# A two-helix minibinder against a DUF2508 protein

The target is a DUF2508 domain-containing protein from Eubacteriales, or possibly one domain of it: MESVLKLLQRTDCAAEKKEVEKEKLLSEIKHISRMLAYNECWFQTECDSDLIDACIYQREELQARYRYLMGLAKQYGVSCAAF

The starting binder has 94 residues: RENKLELFDLFEEMWEEVERAFRKLLRQYKKVVEKARKKEEKKDDDDGDDDDDDDEDLEEAKEEIREKLREVFSMQNKAMKAMLEHMDFAFEAE

The predicted pose of the binder on its target:
Amino acid sequence: MESVLKLLQRTDCAAEKKEVEKEKLLSEIKHISRMLAYNECWFQTECDSDLIDACIYQREELQARYRYLMGLAKQYGVSCAAF
Amino acid sequence: RENKLELFDLFEEMWEEVERAFRKLLRQYKKVVEKARKKEEKKDDDDGDDDDDDDEDLEEAKEEIREKLREVFSMQNKAMKAMLEHMDFAFEAE
């Protein structure tokens, strides 16, 4: 029963999930990229010591999310390479 | 023909170098903040005259690290923009 259920979930959603995942992945990378650009602008203009600390923590979080998403994109690009 | 995989590897290597520089700078920043905190805890008495000079040195060290962090952030953002343009082209070609 459980094996059948897993199989059905795989086949019903697999194609749609991959297409949505591709579009969502690119959208997430663009979003993180914009947040990193905003974070840089914030860091260049911020003068308050506590807000500078907050900016650095935000940068750390964004870097981790970007690295994760780029890792997915590299895997996805190999399986989707149209070159 | 292998250009895209080579570009991913080049950007990954550059990103790792920049992240390493960021972490080194962050460790230095935290050391300076820790020194400032410990100095505050020992404010008992040594009300010696020019303790302000030490505070200025710590603030200068923080500012120098902030300048280097600004440069790291700029390099990261340039690399991300270049990589994003490359990815956009790849997704559009499909």

The site is mostly helical. The target offers nonpolar side chains such as L36, F43, I52, I56 and M70 among polar and charged ones such as E40, R59, Q63, R67 and K74. All structures and binding outcomes here are computer predictions, not measurements.

Each trial mutates the parent, the best design so far, and is carried forward only if it becomes the new parent. Numbered positions always refer to the binder.

## Trial 1: K to R at position 30

The binder's K30, in the first helix, has no lasting target contact. With arginine, predicted binding is stronger, and this design becomes the parent. R30 lies against target Y57 and forms a salt bridge with target E60, probably helped by its longer reach and flat, charged tip.

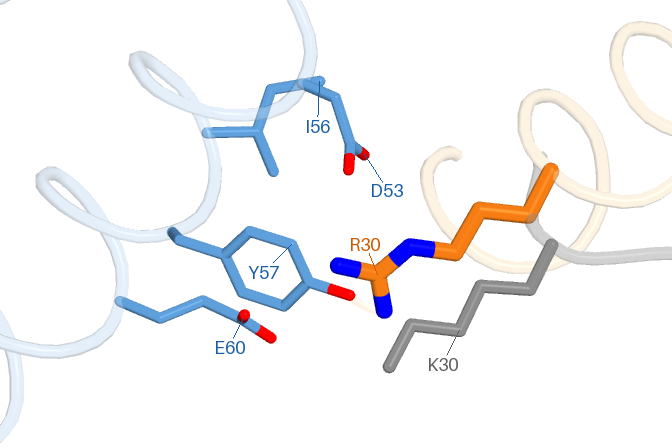
K to R at position 30, with the old side chain gray, the new one orange, and target D53, I56, Y57 and E60 blue. Only one of the repeated predictions is pictured each time, with dashes for its possible hydrogen bonds; the description keeps to bonds found in a majority of the models.

## Trial 2: F to H at position 22, F to E at 73, N to V at 77

The binder's F22 rests on target E60 and Q63. In the second helix, F73 touches target E40, F43 and R59, while N77 hydrogen-bonds to target E40, R59 and the L36 backbone.

The design comes out behind in the prediction. E73 pairs with target R59, but H22 makes only faint contact and V77 cannot replace asparagine's side-chain hydrogen bonds. Any of these mutations could be responsible.

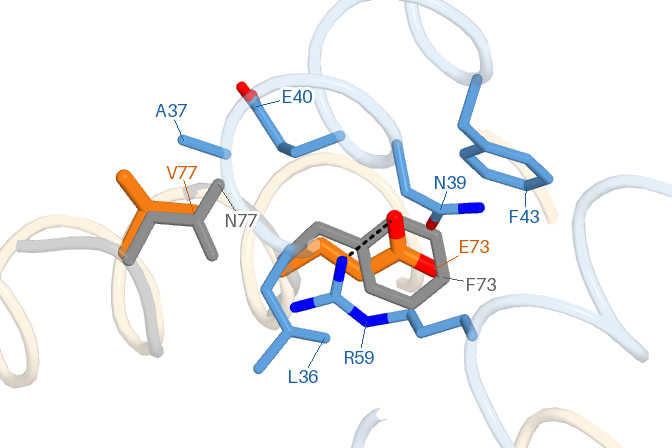
F to E at position 73 and N to V at 77, with target L36, E40, F43 and R59.

## Trial 3: F to Q at position 22, R to D at 70, E to Q at 94

The binder's F22 contacts target E60 and Q63, R70 lies on target F43 and Q44, and E94 is free. Predicted binding holds level. Q22 hydrogen-bonds to target Q63 and D70 to target Q44, but D70 also brings negative charge near target E40. Gains and losses may cancel.

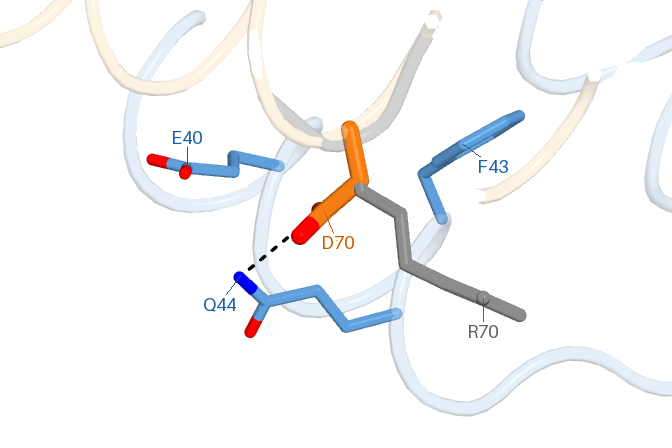
R to D at position 70, with target E40, F43 and Q44.

## Trial 4: L to P at position 5, F to P at 73, D to G at 88

The binder's L5 grazes target V78, F73 sits against target E40, F43 and R59, and D88 pairs with target K30. Predicted binding is much weaker. The binder shifts, and positions 5 and 88 lose contact. Proline and glycine both tend to destabilize helices, a plausible shared cause.

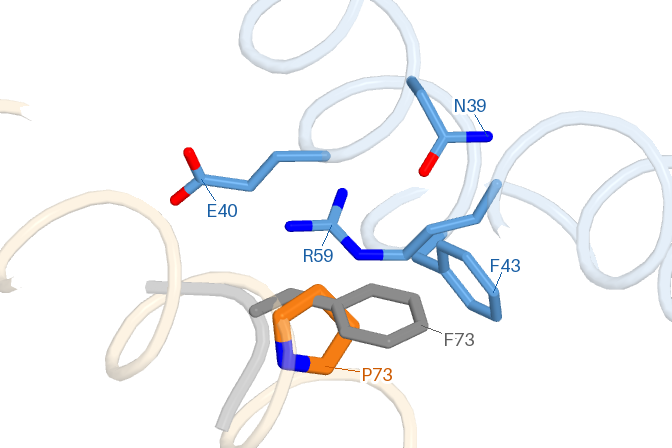
F to P at position 73, with target N39, E40, F43 and R59.

## Trial 5: F to N at position 22

The binder's F22 leans on target E60 and Q63. Asparagine comes out far behind in the prediction. It hydrogen-bonds to target Q63 but gives up the ring's packing, and may be too short to suit the space.

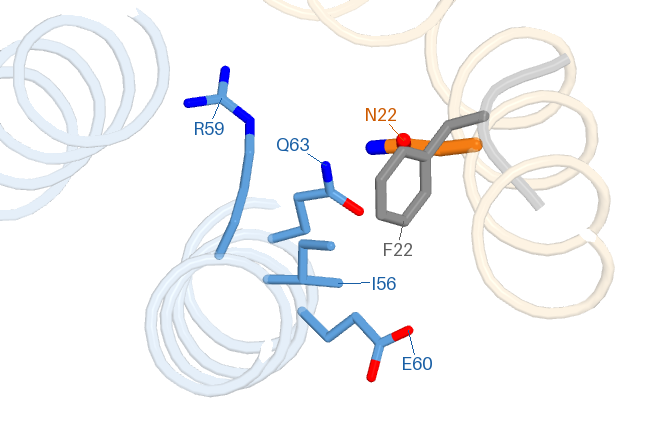
F to N at position 22, with target I56, R59, E60 and Q63.

## Trial 6: E to A at position 92

The binder's E92, late in the second helix, has no regular target partner. The prediction is essentially unchanged. Alanine has no partner either, so this position probably matters little to recognition.

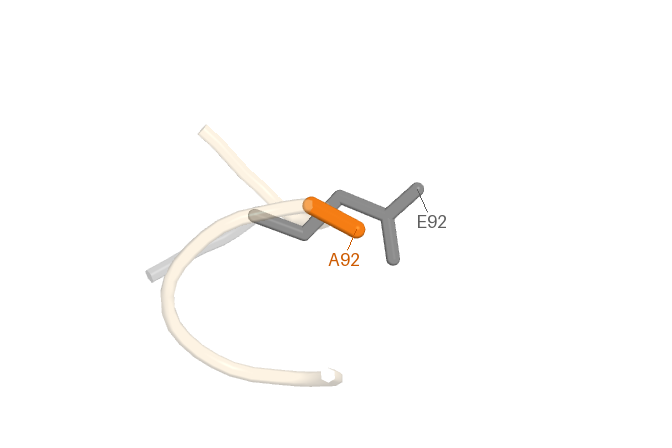
E to A at position 92, with no target residue near enough to draw.

## Trial 7: Y to E at position 29, L to K at 69, S to G at 74

The binder's Y29 covers target I52 and I56, L69 meets target F43, and S74 brushes target E40. Predicted binding is far weaker, and no reliable bound arrangement emerges. Placing charges against a nonpolar patch is a likely cause, though glycine may also loosen the helix.

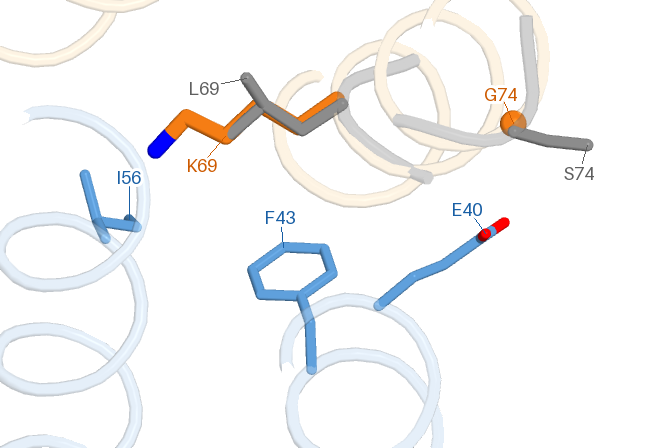
L to K at position 69 and S to G at 74, with target E40, F43 and I56.

## Trial 8: M to L at position 87

The binder's M87 nestles among target I29, M70 and A73. Leucine leaves predicted binding about the same. It retains only the contact with target M70, suggesting that a shorter nonpolar side chain suffices.

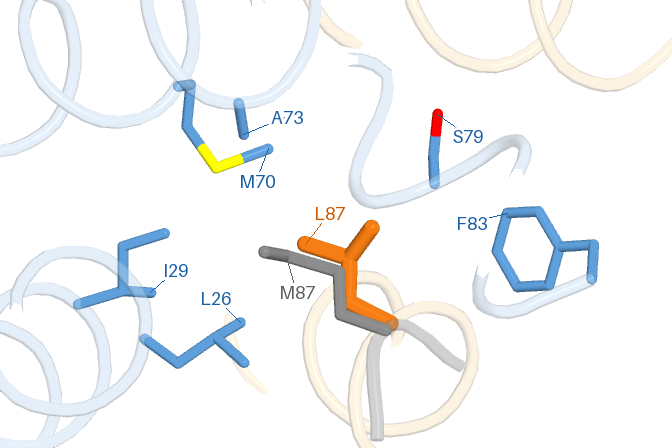
M to L at position 87, with target L26, I29, M70 and A73.

## Trial 9: R to H at position 66

The binder's R66 hydrogen-bonds to the target's E46 backbone and lies along target I52. Histidine comes out behind in the prediction. It touches target F43 instead, apparently too short to reach the loop backbone. Elsewhere, the binder's R30 loses its salt bridge with target E60.

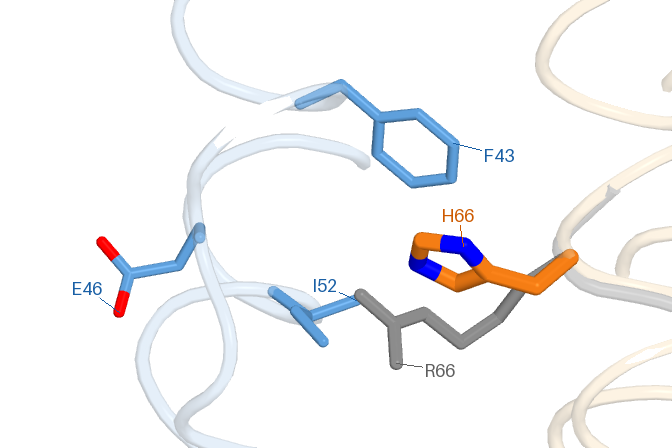
R to H at position 66, with target F43, E46 and I52.

## Trial 10: F to H at position 22

The parent's F22 still rests on target E60 and Q63. With histidine alone, predicted binding is much weaker. H22 hydrogen-bonds to target Q63 and salt bridges appear elsewhere, but the binder's N77 loses its hydrogen bond to the target's L36 backbone. The rigid polar ring may force a poorer overall fit.

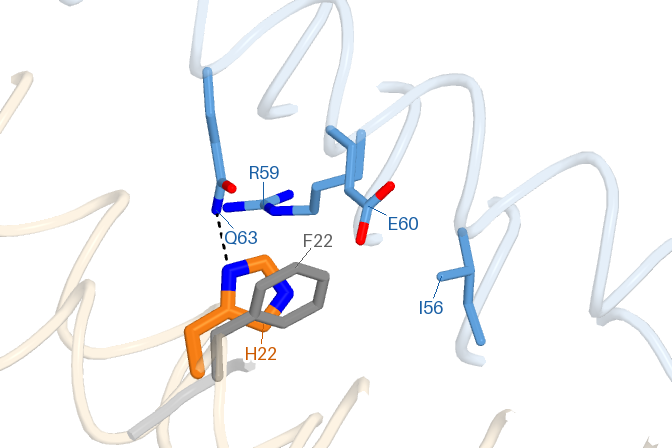
F to H at position 22, with target I56, R59, E60 and Q63.

## Trial 11: F to Y at position 91

The binder's F91 touches target K22, L26 and Y76. The two designs are about even in the prediction. Tyrosine keeps the contacts with target K22 and L26, and its hydroxyl seems to add nothing.

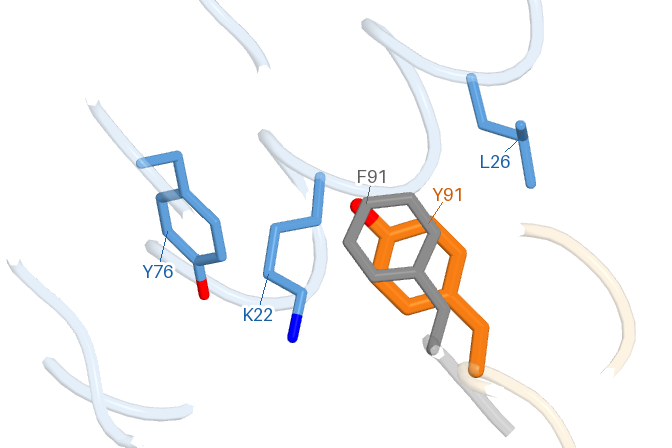
F to Y at position 91, with target K22, L26 and Y76.

## Trial 12: F to Q at position 22

The binder's F22, against target E60 and Q63, is again replaced alone. Glutamine comes out ahead in the prediction, giving a new parent.

Q22 hydrogen-bonds to target Q63, but so do asparagine and histidine, so that bond cannot explain the gain. Glutamine's length and flexibility may let it bond without strain. The contacts leave this unsettled, and some are even lost, including the salt bridge from binder R30 to target E60.

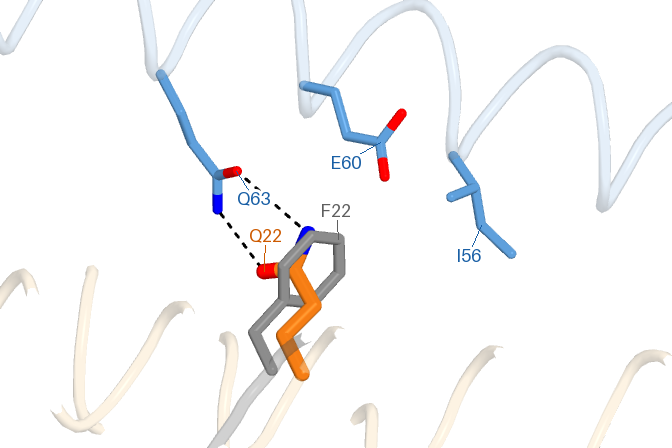
F to Q at position 22, with target I56, E60 and Q63.

## Trial 13: V to T at position 33

The binder's V33 just reaches target S49. Predicted binding hardly moves. The similarly shaped threonine loses this contact, which was probably marginal.

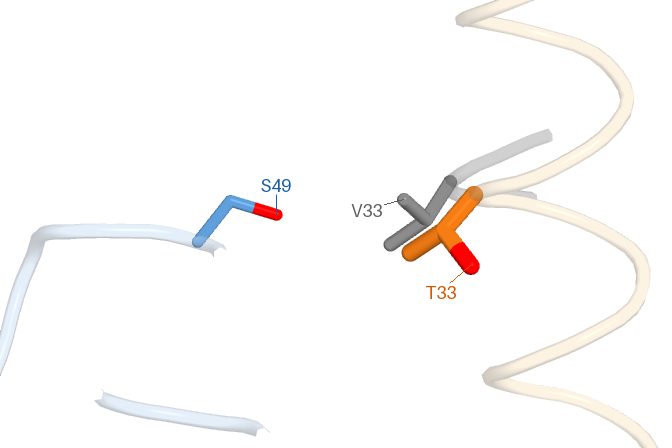
V to T at position 33, with target S49.

## Trial 14: R to G at position 1

The binder's terminal R1 has no settled contact. Glycine makes no clear difference to the prediction. It skims target A81, and the arginine appears dispensable.

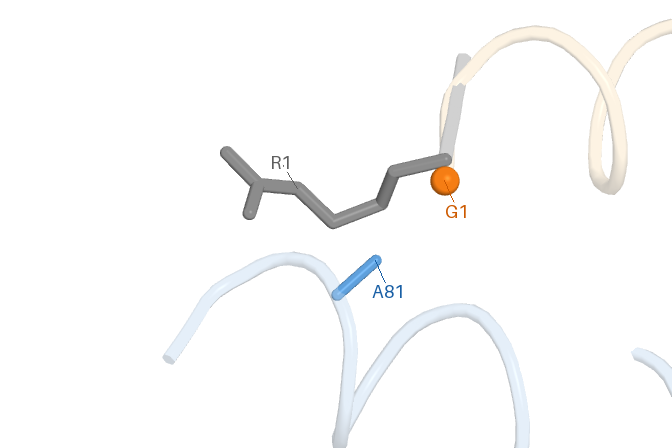
R to G at position 1, with target A81.

## Trial 15: R to S at position 1, E to L at 19, M to V at 80

The binder's R1 is free, E19 pairs with target R67, and M80 sits against target S33, L36 and Y66. Predicted binding is stronger, and all three mutations enter the parent.

S1 touches target A81. L19 makes only light contact, while the binder's E16 takes over the salt bridge to target R67. V80 keeps methionine's partners with less bulk, perhaps letting the helix settle closer, as the binder's Q76 now packs against target Q63. No single mutation can be credited.

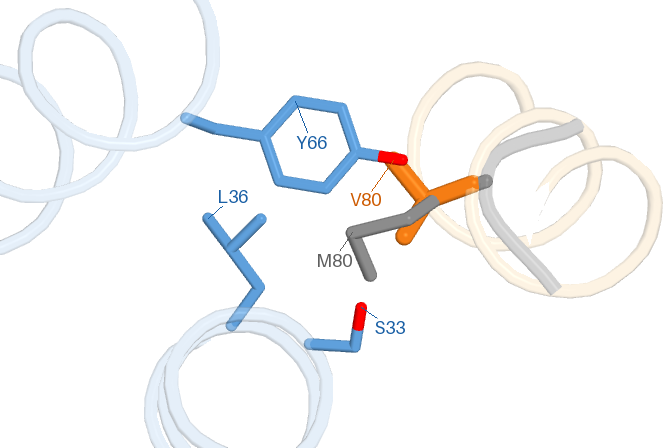
M to V at position 80, with target S33, L36 and Y66.

## Trial 16: L to V at position 26

The binder's L26 meets target I56. Valine ties with the parent in the prediction. It preserves the contact, so either nonpolar shape seems adequate.

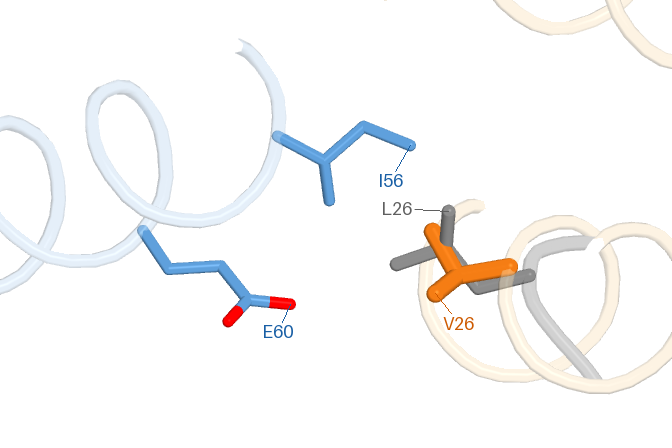
L to V at position 26, with target I56 and E60.

## Trial 17: L to E at position 5

The binder's L5 now lies on target K74 and V78. Predicted binding stays much the same. Glutamate only grazes target K74, suggesting that this peripheral packing contributes little.

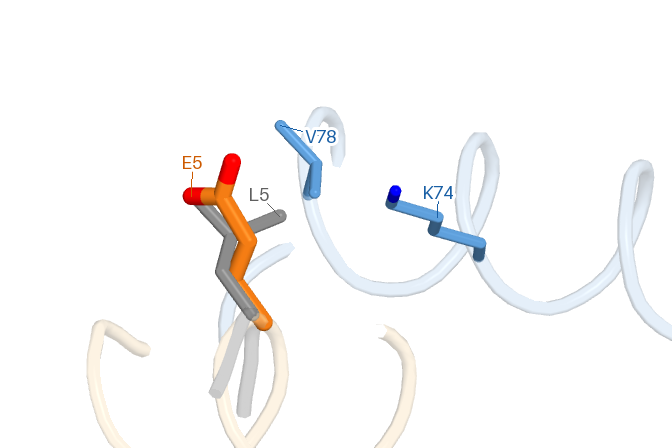
L to E at position 5, with target K74 and V78.

## Trial 18: L to E at position 19, L to V at 26, Y to F at 29

The binder's L19 brushes target Q63 and R67, L26 touches target I56, and Y29 touches target I52. The design draws level in the prediction. V26 and F29 keep their nonpolar partners, and E19 reclaims target R67 from the binder's E16. Leucine at 19 and the hydroxyl at 29 therefore look optional.

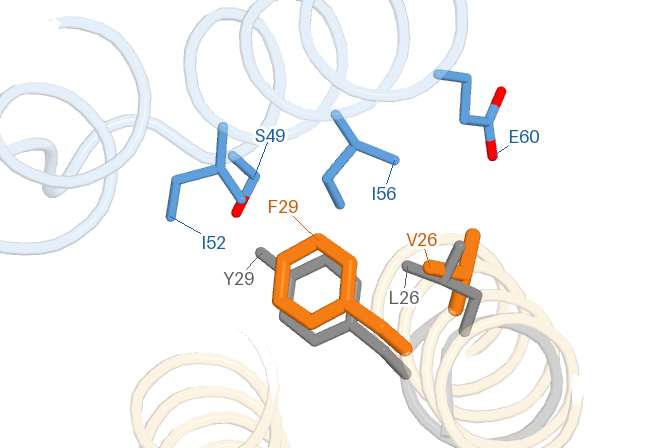
Y to F at position 29 and L to V at 26, with target S49, I52, I56 and E60.

## The final design

The best design comes from trial 15: SENKLELFDLFEEMWEEVLRAQRKLLRQYRKVVEKARKKEEKKDDDDGDDDDDDDEDLEEAKEEIREKLREVFSMQNKAVKAMLEHMDFAFEAE

It carries R to S at position 1, E to L at 19, F to Q at 22, K to R at 30 and M to V at 80. Its interface is modelled with confidence, and its predicted binding is much stronger than that of the starting design.

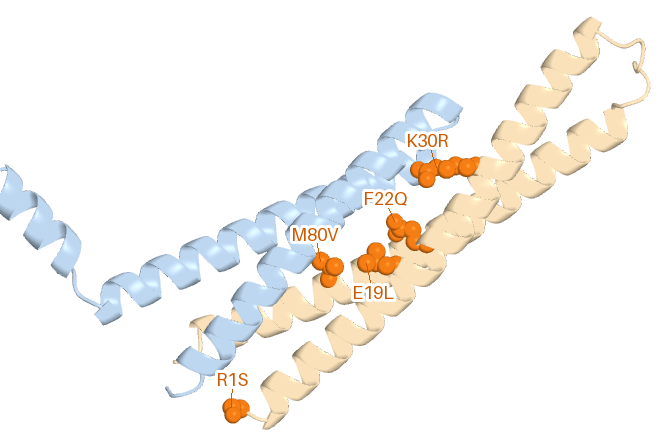
The final complex, with the target pale blue, the binder pale orange and the mutated side chains as orange spheres.

## What this target wants

The predictions favor nonpolar side chains at positions 26, 29, 69 and 73, covering target I56, I52 and F43, and at 80 and 87, facing target L36, Y66 and M70. Conservative swaps are tolerated at 26, 29, 87 and 91. The aromatic residues at 8, 11 and 15 also line the interface but remain untested.

Among polar contacts, they favor glutamine at 22 for target Q63, arginine at 66 for the target's E46 backbone, and arginine at 30, which finally pairs with target D53. The best design also keeps Q76 and N77 hydrogen-bonded to target R59, with acidic residues facing target K74 and R67.

The predictions disfavor asparagine or histidine at 22 and histidine at 66. On the evidence of combined mutations only, they also argue against charges on the nonpolar patch and proline or glycine within the helices.